# Shaping a nanobody against the flagellar protein FliT

The target, FliT from Burkholderiaceae: MDQSDYVLRLAMRVRQAIAKCDFDALVCLNVEVHDIVSNMATGTALTVAELEALRLLTIAHRVAISLLEIESERLIDAMNDLNDRRGAWQAYAAQGSQQ

The starting nanobody: QVQLVESGGGVVQPGRSLRLSCAASGFTDNEGIEGWYRQAPGKQRELVAYIVLPFGIIRYADSVKGRFTISRDNSKNTMYLQMNSLKPEDTAVYYCARIDLESGNKRYWGQGTQVTVSS

Predicted complex (target, then binder):
Amino acid sequence: MDQSDYVLRLAMRVRQAIAKCDFDALVCLNVEVHDIVSNMATGTALTVAELEALRLLTIAHRVAISLLEIESERLIDAMNDLNDRRGAWQAYAAQGSQQ
Amino acid sequence: QVQLVESGGGVVQPGRSLRLSCAASGFTDNEGIEGWYRQAPGKQRELVAYIVLPFGIIRYADSVKGRFTISRDNSKNTMYLQMNSLKPEDTAVYYCARIDLESGNKRYWGQGTQVTVSS
């Protein structure tokens, strides 16, 4: 059964959650994205429509992950500010993931 | 091709204001996340504020809430950061950044603009 309509609707739900900054929805949607991708990766050859829908879902999902990472960074910075303003930054000085 | 250019940095006295601009070019998608980050000497880069496009939902770091305002002029593809009641701890290089849906595999950075609040 071709799942392209479901995957497209999932991509739209992810885009809507991004636009609304609905982090609870994004966490739940992340689980759903991993489930559908895992199921499609173990099956038979994908249709052209399924491949295109997966491409759109992948783009939306990556932006969703980036939004979650940005929000997580905001919360970590707030926690570091509360716990100890002095040396916490030195523990993170070598963190060069984004140069 | 794609480019982010910050401007508006400078040296100001505490309590004064500055307005930063980030002009974006080469991006074809108006969906994504734009933001301001800052990096003080000897510290790691930290988030200041972000705006989610196109809906325009905004979030701020706790340290700048009530003092800084992010906004965007969609017709000019330019993001702004109005910084009021500046403090010496706001001294940093400020960077704009963008993730858009069409190129959602990485975050693009500007070159940075220096803000110095002299006490």

The site lay mostly on helices, around target residues Arg15 to Cys21 and Ile59 to Asp77. It offered a hydrophobic strip, including Val63, Leu67 and Ile70, bordered by charged side chains. All three of the nanobody's CDR loops touched it, and every change was made in the nanobody. The structures and binding effects were all computed, so experiments might tell a different story.

## Round 1: position 57

We began with tryptophan in place of Ile57, a CDR2 residue resting against target Lys20 and Cys21. The variant ranked lower, so the starting design remained the current lead. No reliable binding pose emerged, perhaps because the indole was too bulky there.

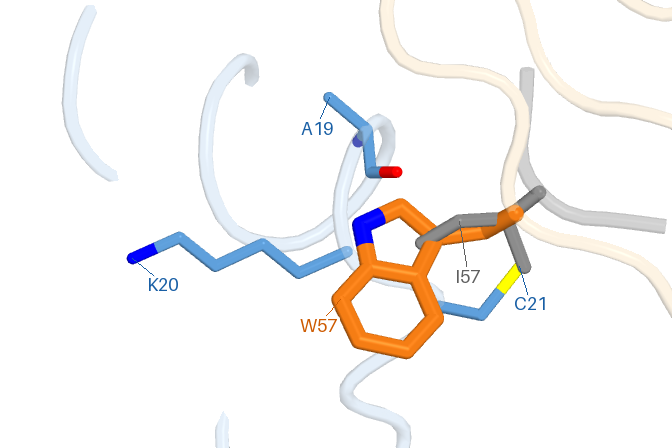
Tryptophan in place of Ile57 near target Ala19, Lys20 and Cys21, with the old side chain gray, the new one orange and target residues blue. Only one of the repeated predictions is pictured each time, with dashes for its possible hydrogen bonds; only those that persist from model to model count as bonds in the text.

## Round 2: position 99

Next came valine in place of Ile99, in CDR3, which only grazed target Val63, Ser66 and Ile70. Predicted affinity decreased sharply, and the nanobody could not be placed with confidence. Such light contacts did not explain so large a loss.

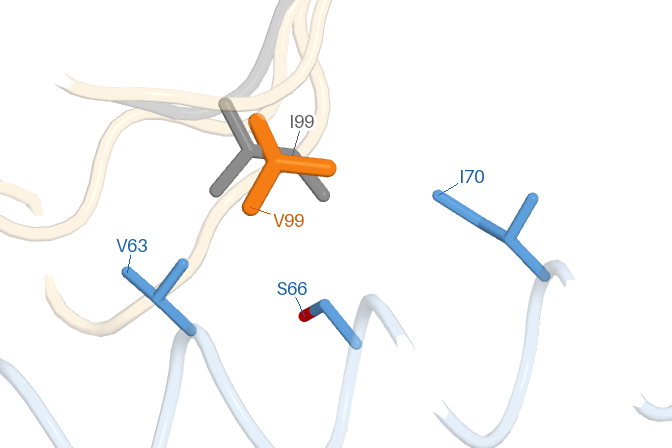
Valine in place of Ile99, laid onto the earlier pose beside target Val63, Ser66 and Ile70.

## Round 3: position 55

This round put tyrosine in place of Phe55, a CDR2 residue lying against target Ala19. The predicted effect was positive, and the variant became the current lead. Tyr55 reached target Lys20 as well as Ala19, while binder Leu101 gained contact with target Arg15. The hydroxyl may have suited this partly polar edge.

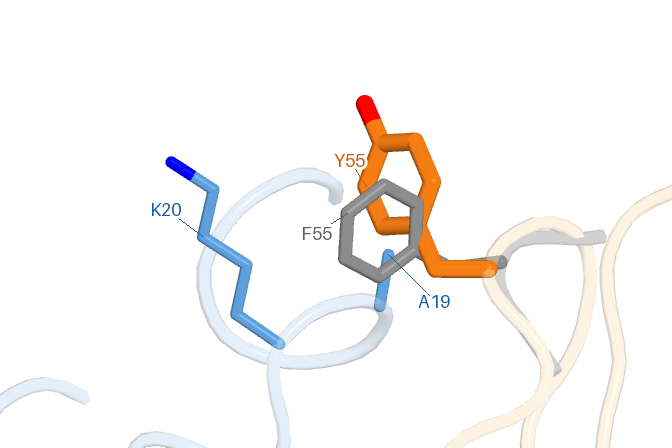
Tyrosine in place of Phe55, with target Ala19 and Lys20.

## Round 4: position 50

Aspartate went in place of Tyr50, which reached from CDR2 to cover target Leu67 and Ile70 and hydrogen-bond to Glu71. The modelled interaction got much weaker, with no dependable pose. A short acid probably left the hydrophobic surface bare and repelled the target's glutamate.

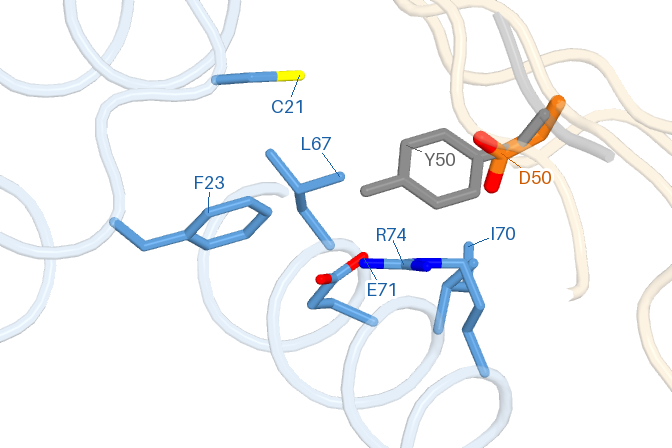
Aspartate in place of Tyr50, laid onto the earlier pose near target Leu67, Ile70 and Glu71.

## Round 5: position 107

In CDR3, tyrosine stood in place of Arg107, which had brushed target Ile70 and Glu73. The change was predicted to be strongly deleterious. The pose became uncertain, possibly because a positive charge near target Glu73 had helped orient the loop.

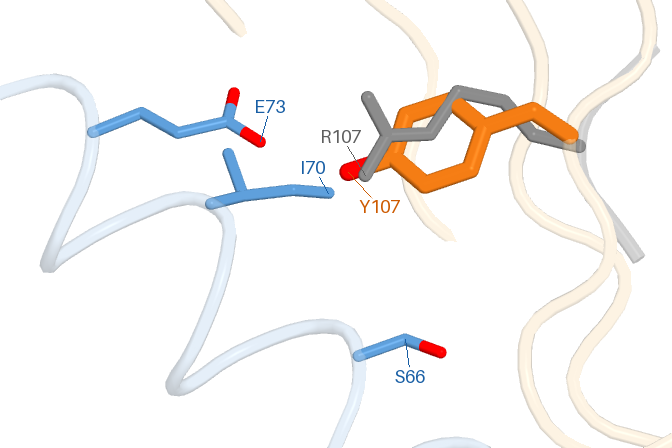
Tyrosine in place of Arg107, laid onto the earlier pose near target Ser66, Ile70 and Glu73.

## Round 6: position 53

Then came isoleucine in place of Leu53, a CDR2 residue just touching target Ala19. This design ranked lower. Ile53 held no lasting contact, and binder Val52 lost target Ile18, Ala19 and Cys21, although the framework gained hydrogen bonds to target Glu73 and Asp77. Branching nearer the backbone may have disturbed CDR2.

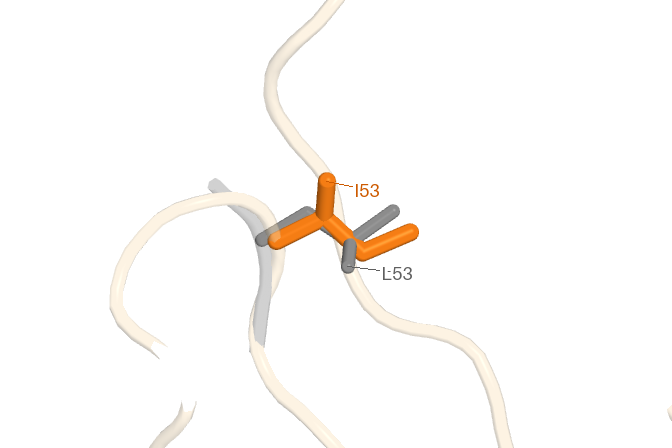
Isoleucine in place of Leu53, with the old binder laid onto the new pose.

## Round 7: positions 33, 50 and 104

Three changes came together: serine in place of Ile33, histidine in place of Tyr50 and isoleucine in place of Gly104. Ile33 and Tyr50 had covered target Leu67 and Ile70, Tyr50 also bonding to target Glu71, while Gly104 skimmed target Arg62 and Val63.

The predicted effect was strongly negative, and no trustworthy pose remained. Lost hydrophobic cover was a plausible cause, but no single change could be blamed.

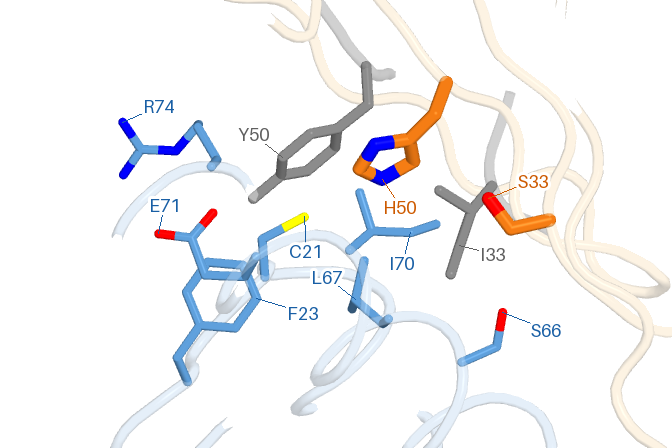
Histidine in place of Tyr50 and serine in place of Ile33, near target Leu67, Ile70 and Glu71.

## Round 8: positions 50, 53 and 59

This variant combined phenylalanine in place of Tyr50, isoleucine in place of Leu53 and glutamine in place of Arg59. Tyr50 held the contacts just described, and Leu53 grazed target Ala19. Binder Arg59 formed a salt bridge with target Glu71, though close to the like charge of target Arg74.

The design ranked far lower and lacked a reliable pose. Removing those polar partners of target Glu71 may have mattered, though the isoleucine had already been unfavorable alone.

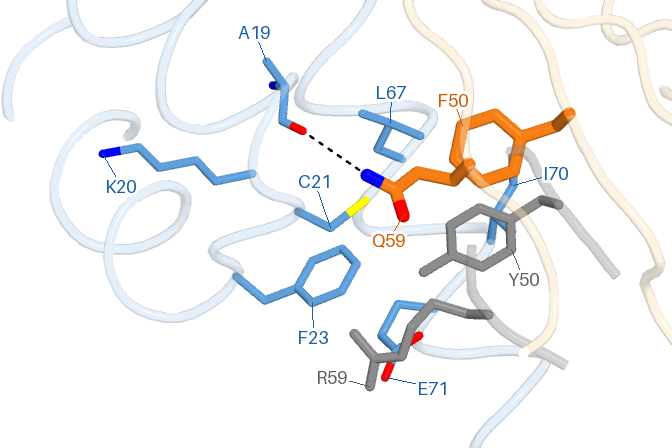
Phenylalanine in place of Tyr50 and glutamine in place of Arg59, near target Cys21, Leu67 and Glu71.

## Round 9: position 50

Here arginine went in place of Tyr50, the partner of target Leu67, Ile70 and Glu71. Predicted affinity decreased greatly, and the pose was unresolved. With either charge faring badly, this spot seemed to need a largely nonpolar side chain.

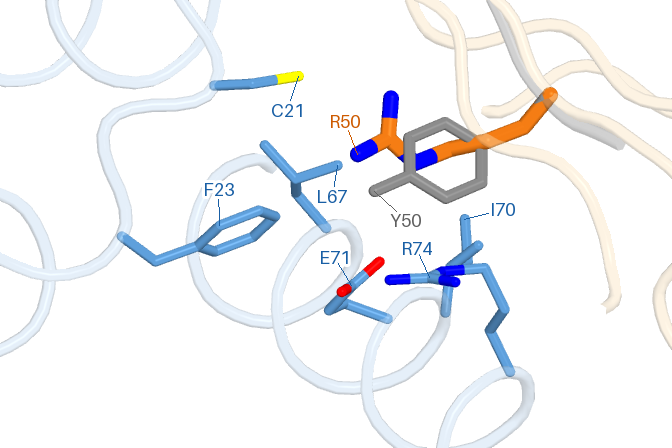
Arginine in place of Tyr50, laid onto the earlier pose near target Leu67, Ile70 and Glu71.

## Round 10: position 33

In CDR1, tyrosine was tried in place of Ile33, which sat against target Leu67 and Ile70. The modelled interaction got far weaker. No convincing pose appeared, suggesting too little room for a ring against the helix.

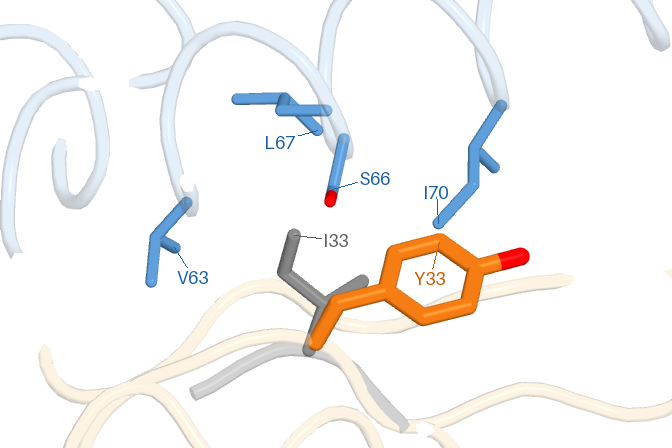
Tyrosine in place of Ile33, laid onto the earlier pose near target Val63, Leu67 and Ile70.

## Round 11: position 52

Back in CDR2, isoleucine went in place of Val52, which touched target Ile18, Ala19 and Cys21. Predicted affinity increased, and the current lead now carried Ile52 with Tyr55.

The pose shifted, bringing Ile52 onto target Val63 and Leu67, and Tyr55 onto target Arg15 and Val63. Binder Glu31 traded its salt bridge with target Arg15 for packing against target Ile59, and binder Glu46 moved away from the like charge of target Asp77. The larger side chain may have favored a seat on the hydrophobic strip.

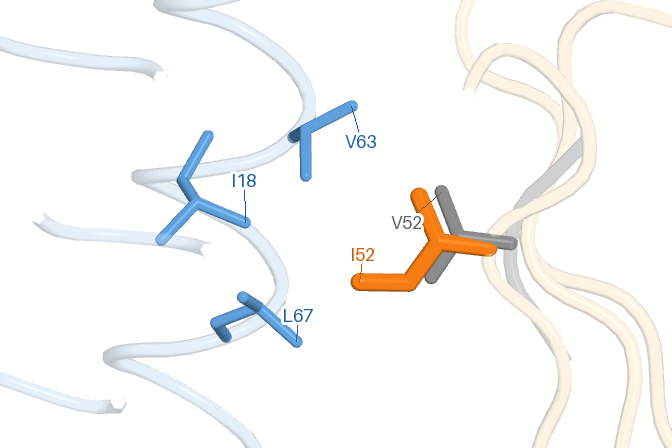
Isoleucine in place of Val52 near target Ile18, Val63 and Leu67, with the old binder laid onto the new pose.

## Round 12: position 55

Histidine came in place of Tyr55, which now met target Arg15 and Val63 and hydrogen-bonded to the backbone of target Ala60. The variant ranked far lower. The pose moved again, leaving His55 on target Ala19 and restoring binder Glu31's salt bridge. Histidine was perhaps too short to reach that backbone.

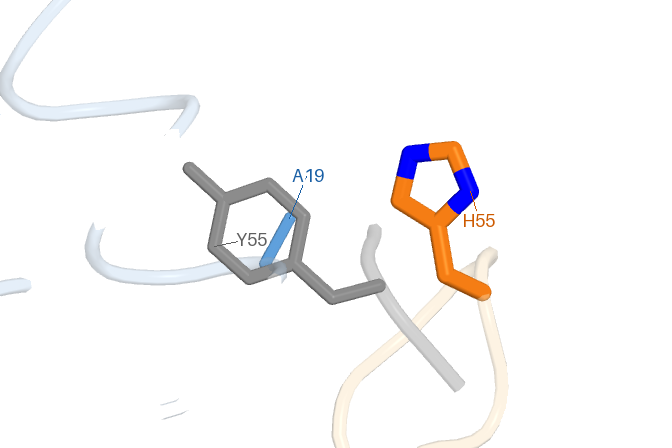
Histidine in place of Tyr55 near target Ala19, with the old binder laid onto the new pose.

## Round 13: position 31

Aspartate in place of Glu31 shortened a CDR1 side chain that leaned on target Ile59. The change was predicted to be neutral and was not kept. Asp31 only brushed that residue, so the packing apparently contributed little.

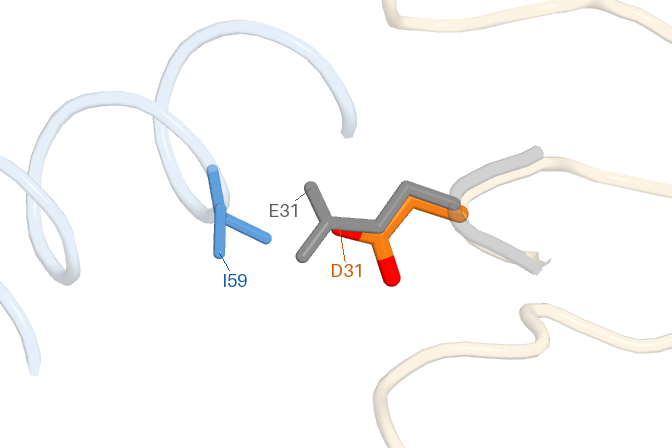
Aspartate in place of Glu31, with target Ile59.

## Round 14: position 107

Next was aspartate in place of Arg107, by now in a salt bridge with target Glu73. A large decrease in predicted affinity followed, with no secure pose. Together with round 5, this suggested a need for positive charge here.

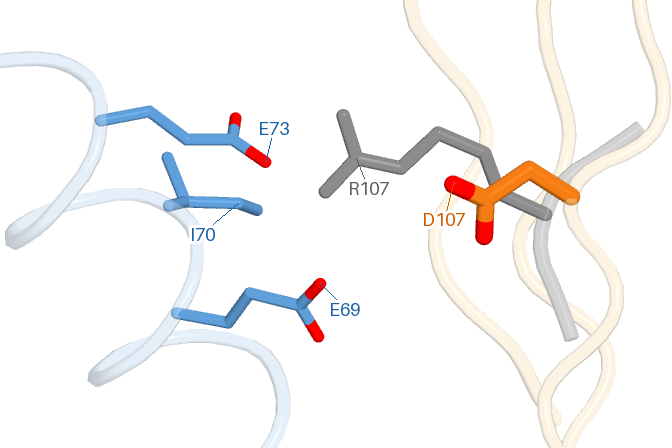
Aspartate in place of Arg107, laid onto the earlier pose near target Glu69, Ile70 and Glu73.

## Round 15: positions 31, 32 and 102

This round joined aspartate in place of Glu31, alanine in place of Gly32 and serine in place of Glu102. Glu31 had rested on target Ile59, Gly32 had no consistent contact, and Glu102 grazed target Arg62.

The modelled interaction got stronger, and all three changes entered the current lead. Asp31 and Ser102 merely skimmed target Ile59 and Arg62, respectively, and Ala32 still had no steady partner. The contacts did not explain the gain, and no one change could claim it.

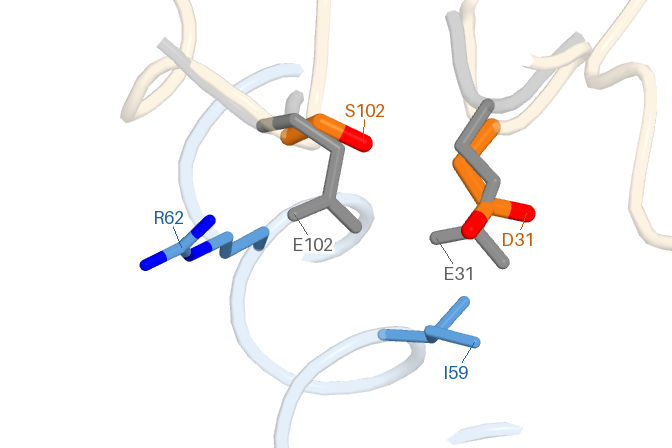
Aspartate in place of Glu31 and serine in place of Glu102, with target Ile59 and Arg62.

## Round 16: position 55

Aspartate was put in place of Tyr55, which lay against target Arg15, Ile18 and Val63 and bonded to the Ala60 backbone. The predicted effect was strongly negative, and the pose was left in doubt. A small acid presumably offered neither the ring's surface nor its reach.

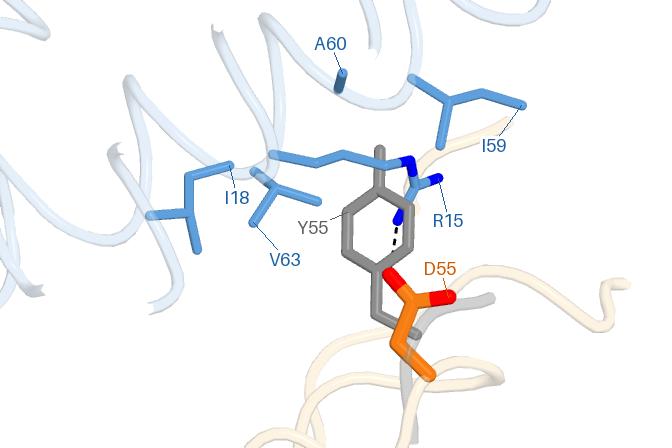
Aspartate in place of Tyr55, near target Arg15, Ile18, Ala60 and Val63.

## Round 17: position 102

In CDR3, alanine went in place of Ser102, which lightly touched target Arg62. The variant ranked about level, so serine stayed. Alanine made the same glancing contact, suggesting that the hydroxyl mattered little.

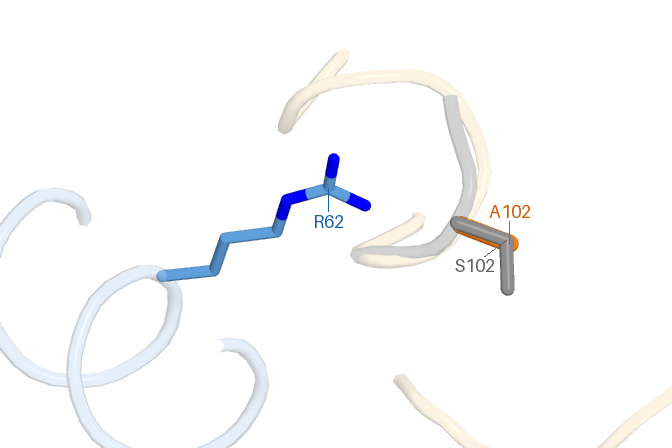
Alanine in place of Ser102, with target Arg62.

## Round 18: position 55

Tryptophan in place of Tyr55 enlarged the ring that met target Arg15, Ile18, Val63 and the Ala60 backbone. This was predicted to be deleterious, and tyrosine stayed. Trp55 packed against the same residues without the hydrogen bond, and binder Pro54 lost target Ile59 while binder Asp31 gained it. Extra bulk apparently could not replace a well-placed hydroxyl.

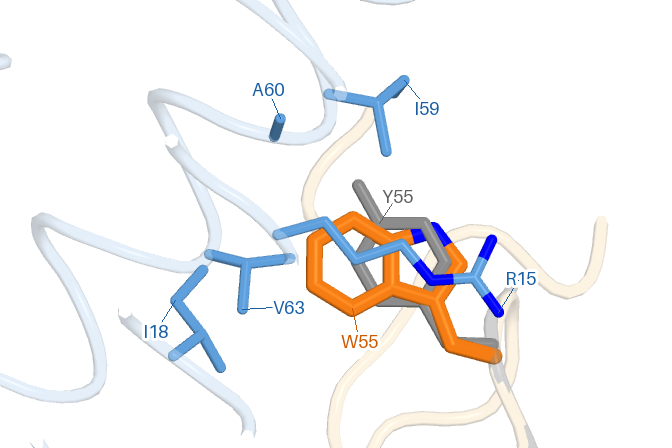
Tryptophan in place of Tyr55, near target Arg15, Ile18, Ala60 and Val63.

## What FliT asked of a binder

The best design came from round 15 and ranked far higher than the start. It carried Asp31, Ala32, Ile52, Tyr55 and Ser102, and its interface was predicted with confidence.

Its sequence: QVQLVESGGGVVQPGRSLRLSCAASGFTDNDAIEGWYRQAPGKQRELVAYIILPYGIIRYADSVKGRFTISRDNSKNTMYLQMNSLKPEDTAVYYCARIDLSSGNKRYWGQGTQVTVSS

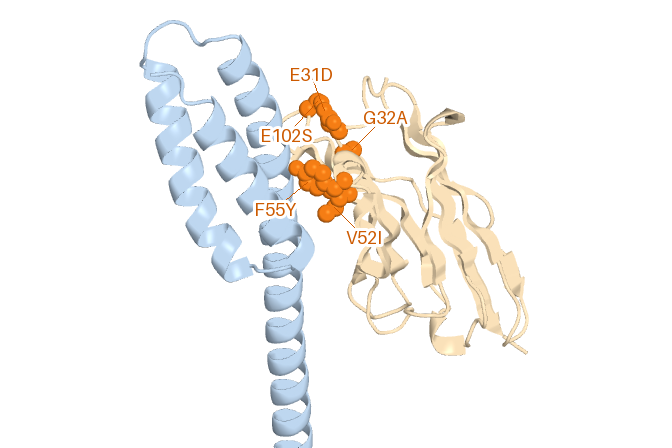
The final complex, with the target pale blue, the binder pale orange and side chains that differ from the start as orange spheres.

The predictions favored hydrophobic cover over target Val63 and Leu67, supplied by binder Ile33, Tyr50 and Ile52. At binder position 55 they preferred tyrosine, whose ring could pack while its hydroxyl reached the target's Ala60 backbone. In CDR3, Ile99 rested on target Ser66, Leu101 and Asn105 hydrogen-bonded to target Arg62, and Arg107 supplied a positive partner for target Glu73.

On the binder, the predictions argued against charge at position 50, large rings at 33 and 57, a shorter side chain at 99, isoleucine at 53, and giving up either Tyr55 or Arg107. Overall, they favored closely fitted nonpolar side chains along the helix, with a tyrosine hydrogen bond at one end and a salt bridge at the other.